Interviewer: What surface does this nanobody cover on its target, an addiction module antitoxin?

The target sequence is MESMKLLKTLMSIKRLCVKYEIRVLKEYKKNYKKLTLKEKDLVDEIVYRLSNNETLERKYKDHKLKGEFKELRECHVKPDLLLIYQKQDDKLILTCINIGSHSELF

The starting binder is QWQLVESGGGLVQAGGSLRLSCTASGFIFSNYNMGWYRQTAGNEREWVAFIVGNELTLYADSVKGRFTISRDNAKNTVYLQMNSLKPEDTAVYYCAAIKGFNPGGLHWGQGTPVTVSS

Modelled complex:
Amino acid sequence: MESMKLLKTLMSIKRLCVKYEIRVLKEYKKNYKKLTLKEKDLVDEIVYRLSNNETLERKYKDHKLKGEFKELRECHVKPDLLLIYQKQDDKLILTCINIGSHSELF
Amino acid sequence: QWQLVESGGGLVQAGGSLRLSCTASGFIFSNYNMGWYRQTAGNEREWVAFIVGNELTLYADSVKGRFTISRDNAKNTVYLQMNSLKPEDTAVYYCAAIKGFNPGGLHWGQGTPVTVSS
């Protein structure tokens, strides 16, 4: 009885440690509203997968930004629909910073 | 035409504090990420801090824990609060504006000199 309770508690702690709290910034919300329903579904799936600490497939081209923005990451939801995000492993927070085409973001 | 005008620089003793301000005009301030750079003579400008939108702050390692960037969109103003100042913080401080995340698209102010005496 006691060992089963301890096991369930450890499994809950482990699952919590691999999950990130999702936060969104104002510019992300603004541009997200402009997306089609299909595009919203695509980005929501990627954000969900990232919040579960998944490594994205190579086609998503997930990588760090350069220079002053090296704490931030970019991935390609579609060839010209980019998600800018920050993943803080020490705080377990995933922040959706912005979404848009390459020309809109860069 | 758009402008960035820095103010608040001056002479301060080591260990002291100084607050820089930068007022923007000629563009939609809230659409830009804002930052601070600094430069000593003969050297390249060094990044100090950015504020992305109104919520996310980024700092160079040399200033983390001592400097705080903030902005007031109603006043079209970005601030740099500099605490625990050191002689090596002596530089001309420049306000910068960027739309998005392309460093090649930075817009600069004229700079405000800061001198930290020992």
């Amino acid at each position: 009885m006691e060992s089963m309770k301890l096991l369930k508690t450890l499994m809950s702690i482990k699952r919590l440690c691999v999950k990130y709290e999702i936060r969104v910034l104002k510019e992300y919300k603004k541009n997200y509203k402009k997306l089609t329903l299909k595009e919203k579904d695509l980005v929501d799936e990627i954000v969900y997968r990232l919040s579960n600490n998944e490594t994205l497939e190579r086609k998503y081209k997930d990588h760090k930004l350069k220079g002053e923005f090296k704490e931030l990451r970019e991935c390609h939801v579609k060839p010209d629909l980019l998600l800018i995000y920050q993943k803080q492993d020490d705080k377990l927070i995933l922040t959706c910073i912005n979404i848009g085409s390459h020309s809109e973001l860069f | 035409q758009w402008q960035l005008v820095e103010s608040g620089g001056g002479l301060v003793q080591a260990g002291g504090s100084l607050r820089l301000s930068c007022t923007a005009s000629g563009f939609i301030f809230s659409n830009y990420n804002m930052g601070w750079y600094r430069q000593t003579a003969g050297n390249e400008r060094e990044w100090v801090a950015f504020i992305v939108g109104n919520e996310l702050t980024l700092y160079a390692d040399s200033v983390k824990g001592r400097f705080t960037i903030s902005r007031d969109n109603a006043k079209n103003t970005v601030y740099l609060q500099m605490n625990s100042l050191k002689p090596e913080d002596t530089a001309v401080y420049y306000c910068a504006a960027i739309k998005g995340f392309n460093p090649g698209g930075l817009h600069w102010g004229q700079g405000t000199p800061v001198t930290v005496s020992s």

Designer: It covers a largely hydrophobic patch formed by the target's loop residues Leu65, Phe69, Leu72 and Phe106 and strand residues Ile84 and Ile97, with acidic Glu68 and Glu71 alongside. Numbering is sequential, with no antibody scheme. The structures and binding effects, however plausible, are computed rather than measured.

Interviewer: The binder's Asn54, in CDR2, has no stable target contact. With glycine in its place, is binding more or less avid?

Designer: Apparently neither; predicted binding looks unchanged. Glycine makes no lasting contact either, so the starting design remains our baseline, the design each step builds on and is compared with.

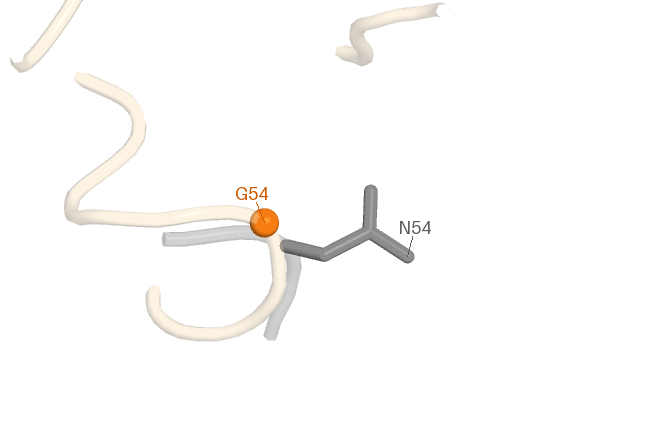
Glycine (orange) in place of the binder's Asn54 (gray), with no target residue (blue in the close-ups) near enough to draw. Dashes in these pictures mark polar contacts in a single prediction; the text goes by what most predictions agree on, which may be fewer bonds.

Interviewer: Consider isoleucine in place of CDR2's Leu56, which rests against target Leu72 and Ile97. Does it raise, lower or preserve binding?

Designer: It raises predicted binding and enters the baseline. Ile56 meets the target's Gln86, Thr95 and Ile97, so branching nearer the backbone may suit this strand surface. Binder Val52 also gains contact with target Phe69, though binder Glu55 loses its hydrogen bond to the backbone of target Lys26.

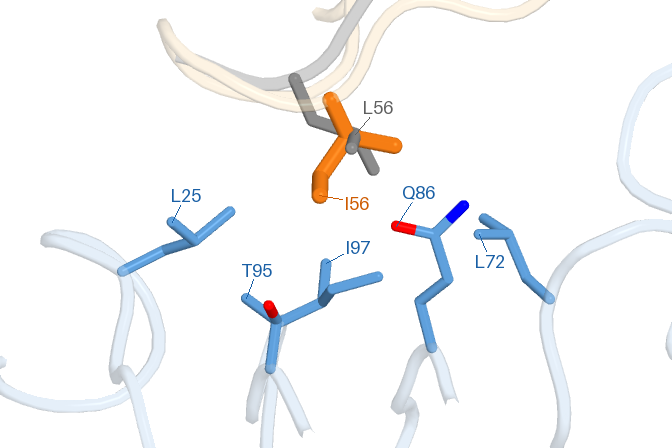
Isoleucine in place of Leu56, with target Leu72, Gln86, Thr95 and Ile97.

Interviewer: Gly100, in CDR3, only grazes target Phe69 and Leu105. Does isoleucine in its place improve recognition?

Designer: No, predicted recognition worsens sharply, and no reliable bound arrangement emerges. The loop may lack room for a bulky, branched side chain.

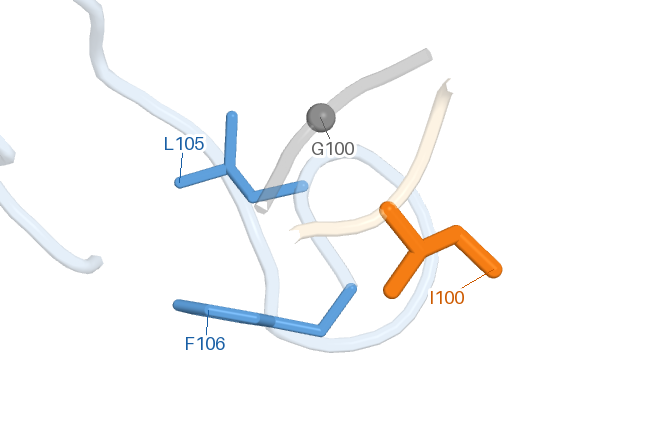
Isoleucine in place of Gly100, with target Leu105 and Phe106.

Interviewer: With serine in place of that same Gly100, how does the binder compare with the baseline?

Designer: It is expected to bind comparably, so glycine stays. Serine touches target Phe106, while binder Asn102 loses its hydrogen bond to that residue's backbone. A small side chain seems tolerable here.

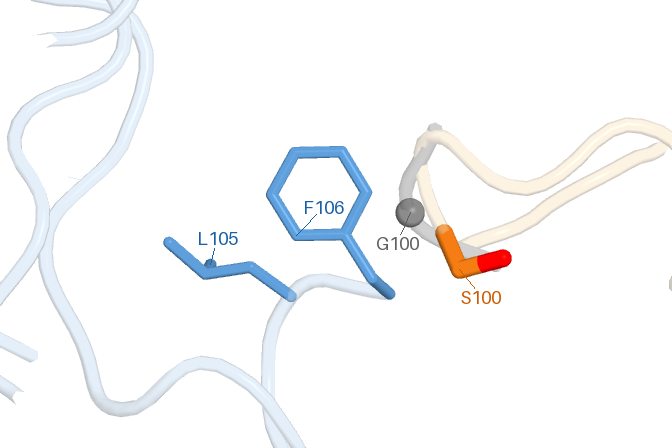
Serine in place of Gly100, with target Leu105 and Phe106.

Interviewer: CDR2's Leu58 lies against target Phe69, Glu71 and Leu72. Does a variant with lysine in its place hold on more tightly?

Designer: Seemingly not; its modelled grip loosens greatly. Lysine forms a salt bridge with target Glu71 but abandons both hydrophobic partners. In the binder's framework, Lys64 loses its own bridge to that glutamate, and Tyr37's hydrogen bond and Trp47's contact with target Glu68 disappear. The new charge pair and some added packing elsewhere apparently cannot repay those losses.

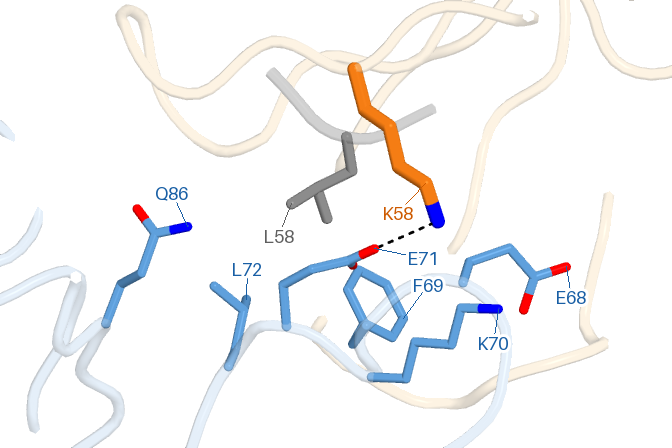
Lysine in place of Leu58, with target Glu68, Phe69, Glu71 and Leu72.

Interviewer: The next step puts serine in place of the binder's Ile56, which covers target Gln86, Thr95 and Ile97. Is binding more or less avid?

Designer: Far less avid, the prediction suggests, and the binder cannot be placed with confidence. Small, polar serine probably fails to supply the nonpolar bulk that leucine and isoleucine offer.

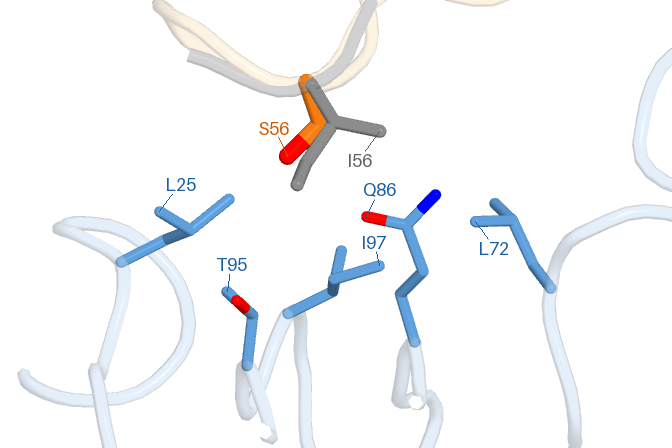
Serine in place of Ile56, overlaid on the earlier design's pose, with target Gln86, Thr95 and Ile97.

Interviewer: Consider glutamate in place of the binder's Asn54, still without a steady partner. Does that raise, lower or preserve binding?

Designer: It raises computed binding, and Glu54 joins the baseline. It lies against target Leu25 and Lys26 and hydrogen-bonds to the latter's backbone. Its extra length probably brings a hydrogen-bond acceptor within reach.

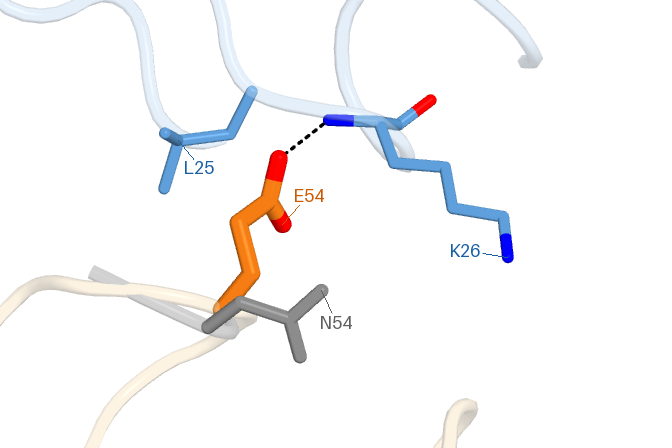
Glutamate in place of Asn54, with target Leu25 and Lys26.

Interviewer: CDR3's Phe101 nestles among target Leu65, Phe69, Leu72, Ile84 and Phe106, sharing a backbone-to-backbone hydrogen bond with target Leu105. Does valine in its place improve recognition?

Designer: No, modelled recognition is far worse. Valine loses target Leu72, Ile84 and the backbone bond, and binder Asn102 loses its bond to target Phe106. Though hydrophobic, valine seems too short to fill this space.

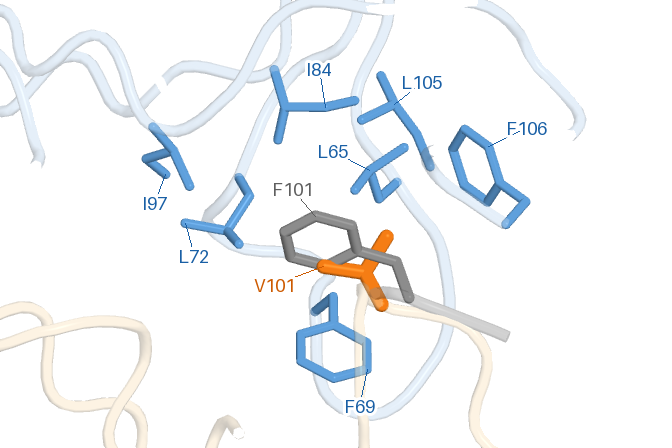
Valine in place of Phe101, with target Leu65, Phe69, Leu72, Ile84 and Phe106.

Interviewer: CDR2's Val52 now touches target Phe69 and Leu72. With tyrosine in its place, how does the binder compare?

Designer: It is predicted to bind much worse than the baseline. Tyrosine leaves those partners for target Ile97 and a hydrogen bond to target Asn98. Binder Glu54 loses its hydrogen bond and its contact with target Leu25, and binder Ile56 loses target Gln86. The large ring plausibly displaces its neighbours.

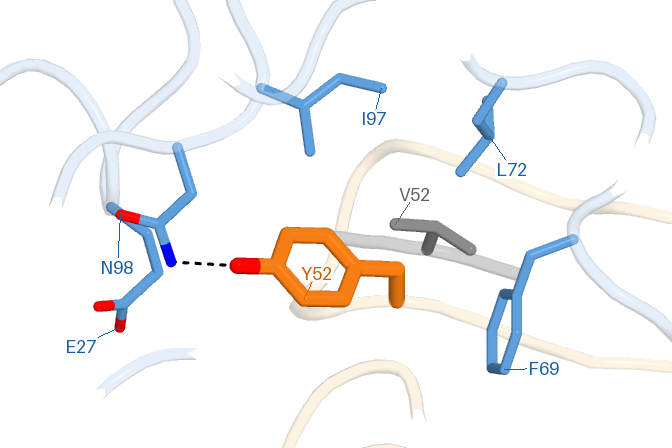
Tyrosine in place of Val52, with target Phe69, Leu72, Ile97 and Asn98.

Interviewer: Does a variant with tyrosine in place of the binder's Phe101, amid that hydrophobic cluster, hold on more tightly?

Designer: Seemingly not; its computed grip stays similar, and phenylalanine remains. Tyrosine keeps the backbone bond, hydrogen-bonds to target Asn98 and reaches target Ile97, but gives up the target's Phe69 and Leu72. The gains and losses may cancel.

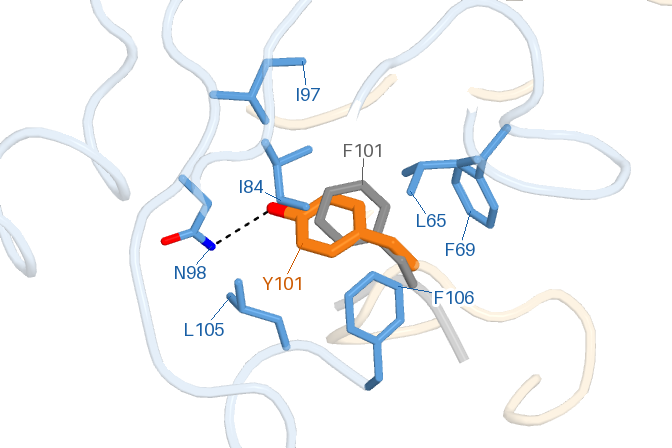
Tyrosine in place of Phe101, with target Phe69, Ile97, Asn98 and Leu105.

Interviewer: The binder's Glu54 engages target Leu25 and Lys26. With valine in its place, is binding more or less avid?

Designer: Less avid, by prediction. Valine finds no stable contact. Like asparagine and glycine, it presumably falls short of the surface that glutamate reaches.

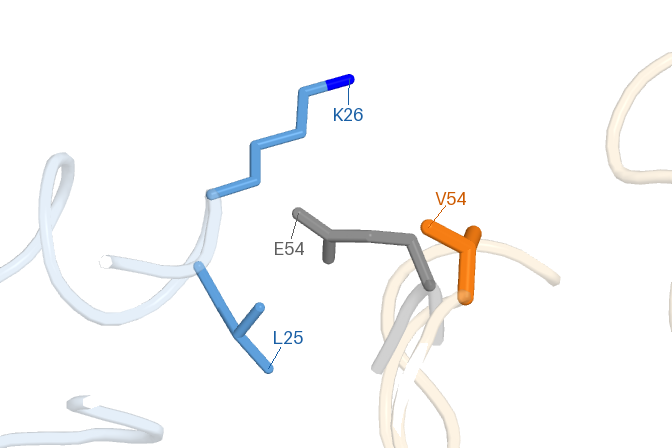
Valine in place of Glu54, with target Leu25 and Lys26.

Interviewer: Consider lysine in place of the binder's Gly105, a CDR3 residue with no lasting target contact. Does it raise, lower or preserve binding?

Designer: It raises predicted binding, and the baseline takes this replacement. Lysine hydrogen-bonds to the backbone of Phe106, the target's last residue, where a long, positive side chain may suit the chain end. Binder Tyr37, Ile56 and Phe101 also gain packing against target Glu68, Leu25 and Ile97, respectively.

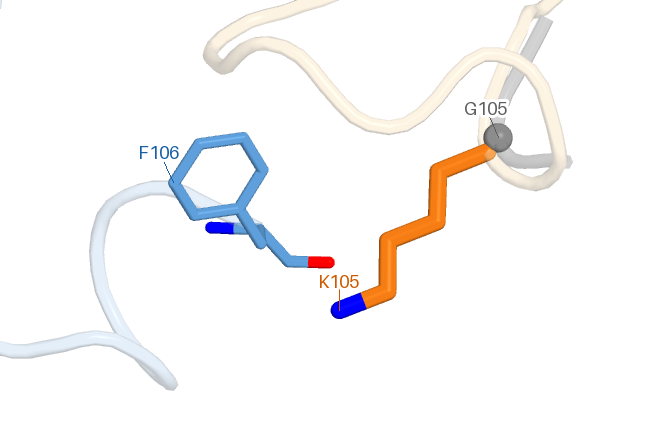
Lysine in place of the binder's Gly105, with target Phe106.

Interviewer: Does isoleucine in place of the binder's Val52, beside target Phe69 and Leu72, improve recognition?

Designer: No; modelled recognition is essentially unaffected, so valine stays. Isoleucine keeps target Phe69 but loses Leu72. A modest enlargement seems acceptable where tyrosine's ring is not.

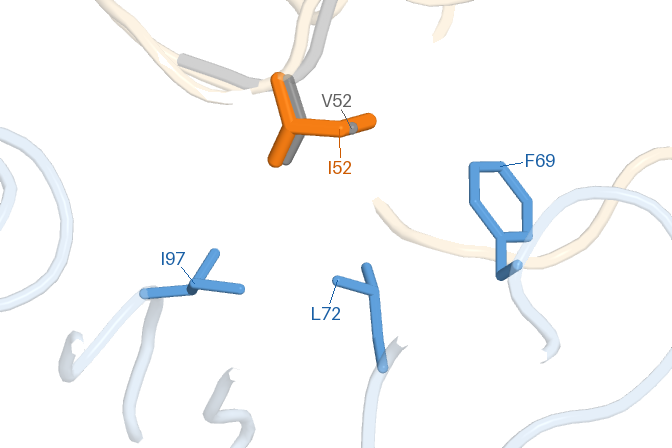
Isoleucine in place of Val52, with target Phe69, Leu72 and Ile97.

Interviewer: With tryptophan in place of the binder's Lys105, which bonds to the backbone of target Phe106, how does binding compare with the baseline?

Designer: It is expected to be worse. Tryptophan finds no steady partner, and binder Phe101 loses target Ile97. That suggests lysine's flexible reach and amino group matter more than bulk.

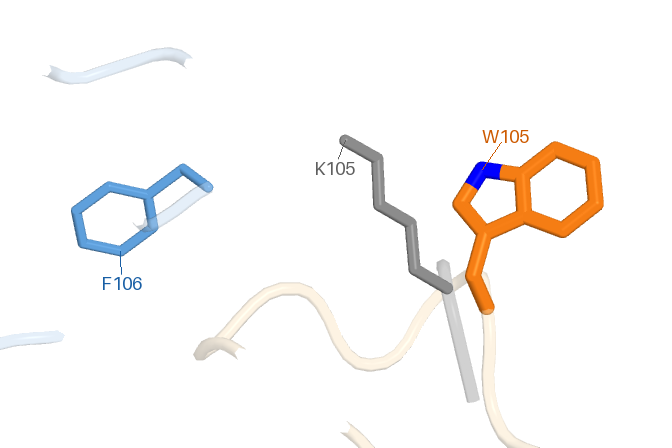
Tryptophan in place of the binder's Lys105, with target Phe106.

Interviewer: CDR1's Asn31 just brushes target Glu27 and Lys30. Does a variant with aspartate in its place hold on more tightly?

Designer: Seemingly not; its predicted grip is similar, and asparagine stays. Aspartate forms a salt bridge with target Lys30 but sits near the target's negative Glu27, so repulsion may offset attraction.

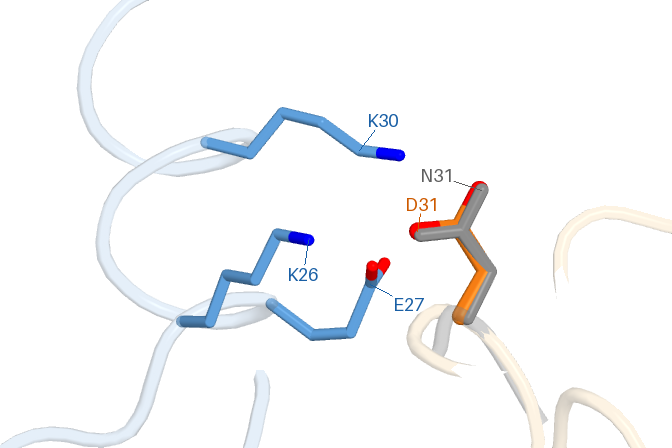
Aspartate in place of Asn31, with target Lys26, Glu27 and Lys30.

Interviewer: On this baseline, the binder's Phe101 touches target Ile97 as well as its earlier partners. With tyrosine in its place now, is binding more or less avid?

Designer: Apparently neither; computed binding looks unchanged, and phenylalanine is kept. Tyrosine again bonds to target Asn98 and loses target Leu72, this time retaining target Phe69. The aromatic ring seems to do the work, with no net benefit from the hydroxyl.

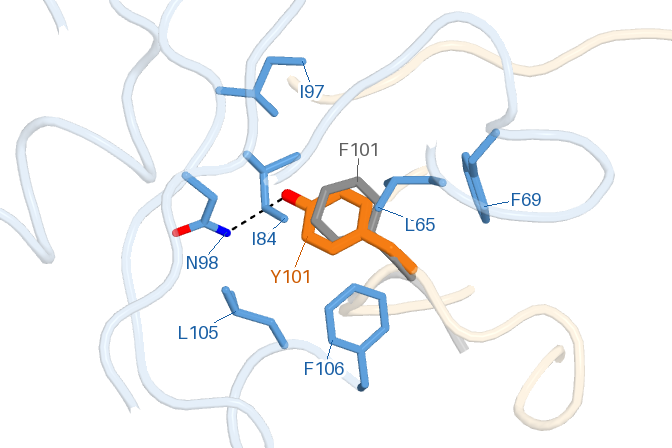
Tyrosine in place of Phe101, with target Leu65, Phe69, Ile84, Ile97 and Asn98.

Interviewer: Which design comes out best overall?

Designer: The one with isoleucine in place of Leu56, glutamate in place of Asn54 and lysine in place of Gly105. It is predicted to bind far better than the start, with a confidently modelled interface.

Its sequence is QWQLVESGGGLVQAGGSLRLSCTASGFIFSNYNMGWYRQTAGNEREWVAFIVGEEITLYADSVKGRFTISRDNAKNTVYLQMNSLKPEDTAVYYCAAIKGFNPGKLHWGQGTPVTVSS

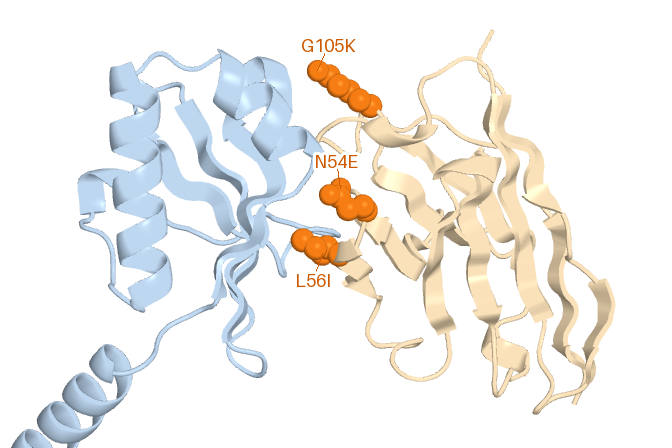
The whole final complex, with the target pale blue, the binder pale orange and its Glu54, Ile56 and Lys105 side chains as orange spheres.

Interviewer: What does this target want from a binder?

Designer: The predictions favor a closely fitted hydrophobic centre. On the binder, that means an aromatic ring at 101, leucine at 58, isoleucine at 56 and valine or isoleucine at 52. Around it, they favor long polar side chains that reach the target's backbone, glutamate at 54 and lysine at 105, while framework Tyr37, Trp47 and Lys64 engage the target's Glu68 and Glu71.

They disfavor shrinking binder positions 56 or 101, putting a bulky residue at 100 or a large ring at 52, and swapping the hydrogen-bonding residues at 54 and 105 for hydrophobic ones. A new salt bridge is not enough in itself: it brings no predicted gain beside a like charge at 31, and comes with a large loss when it costs the hydrophobic packing at 58.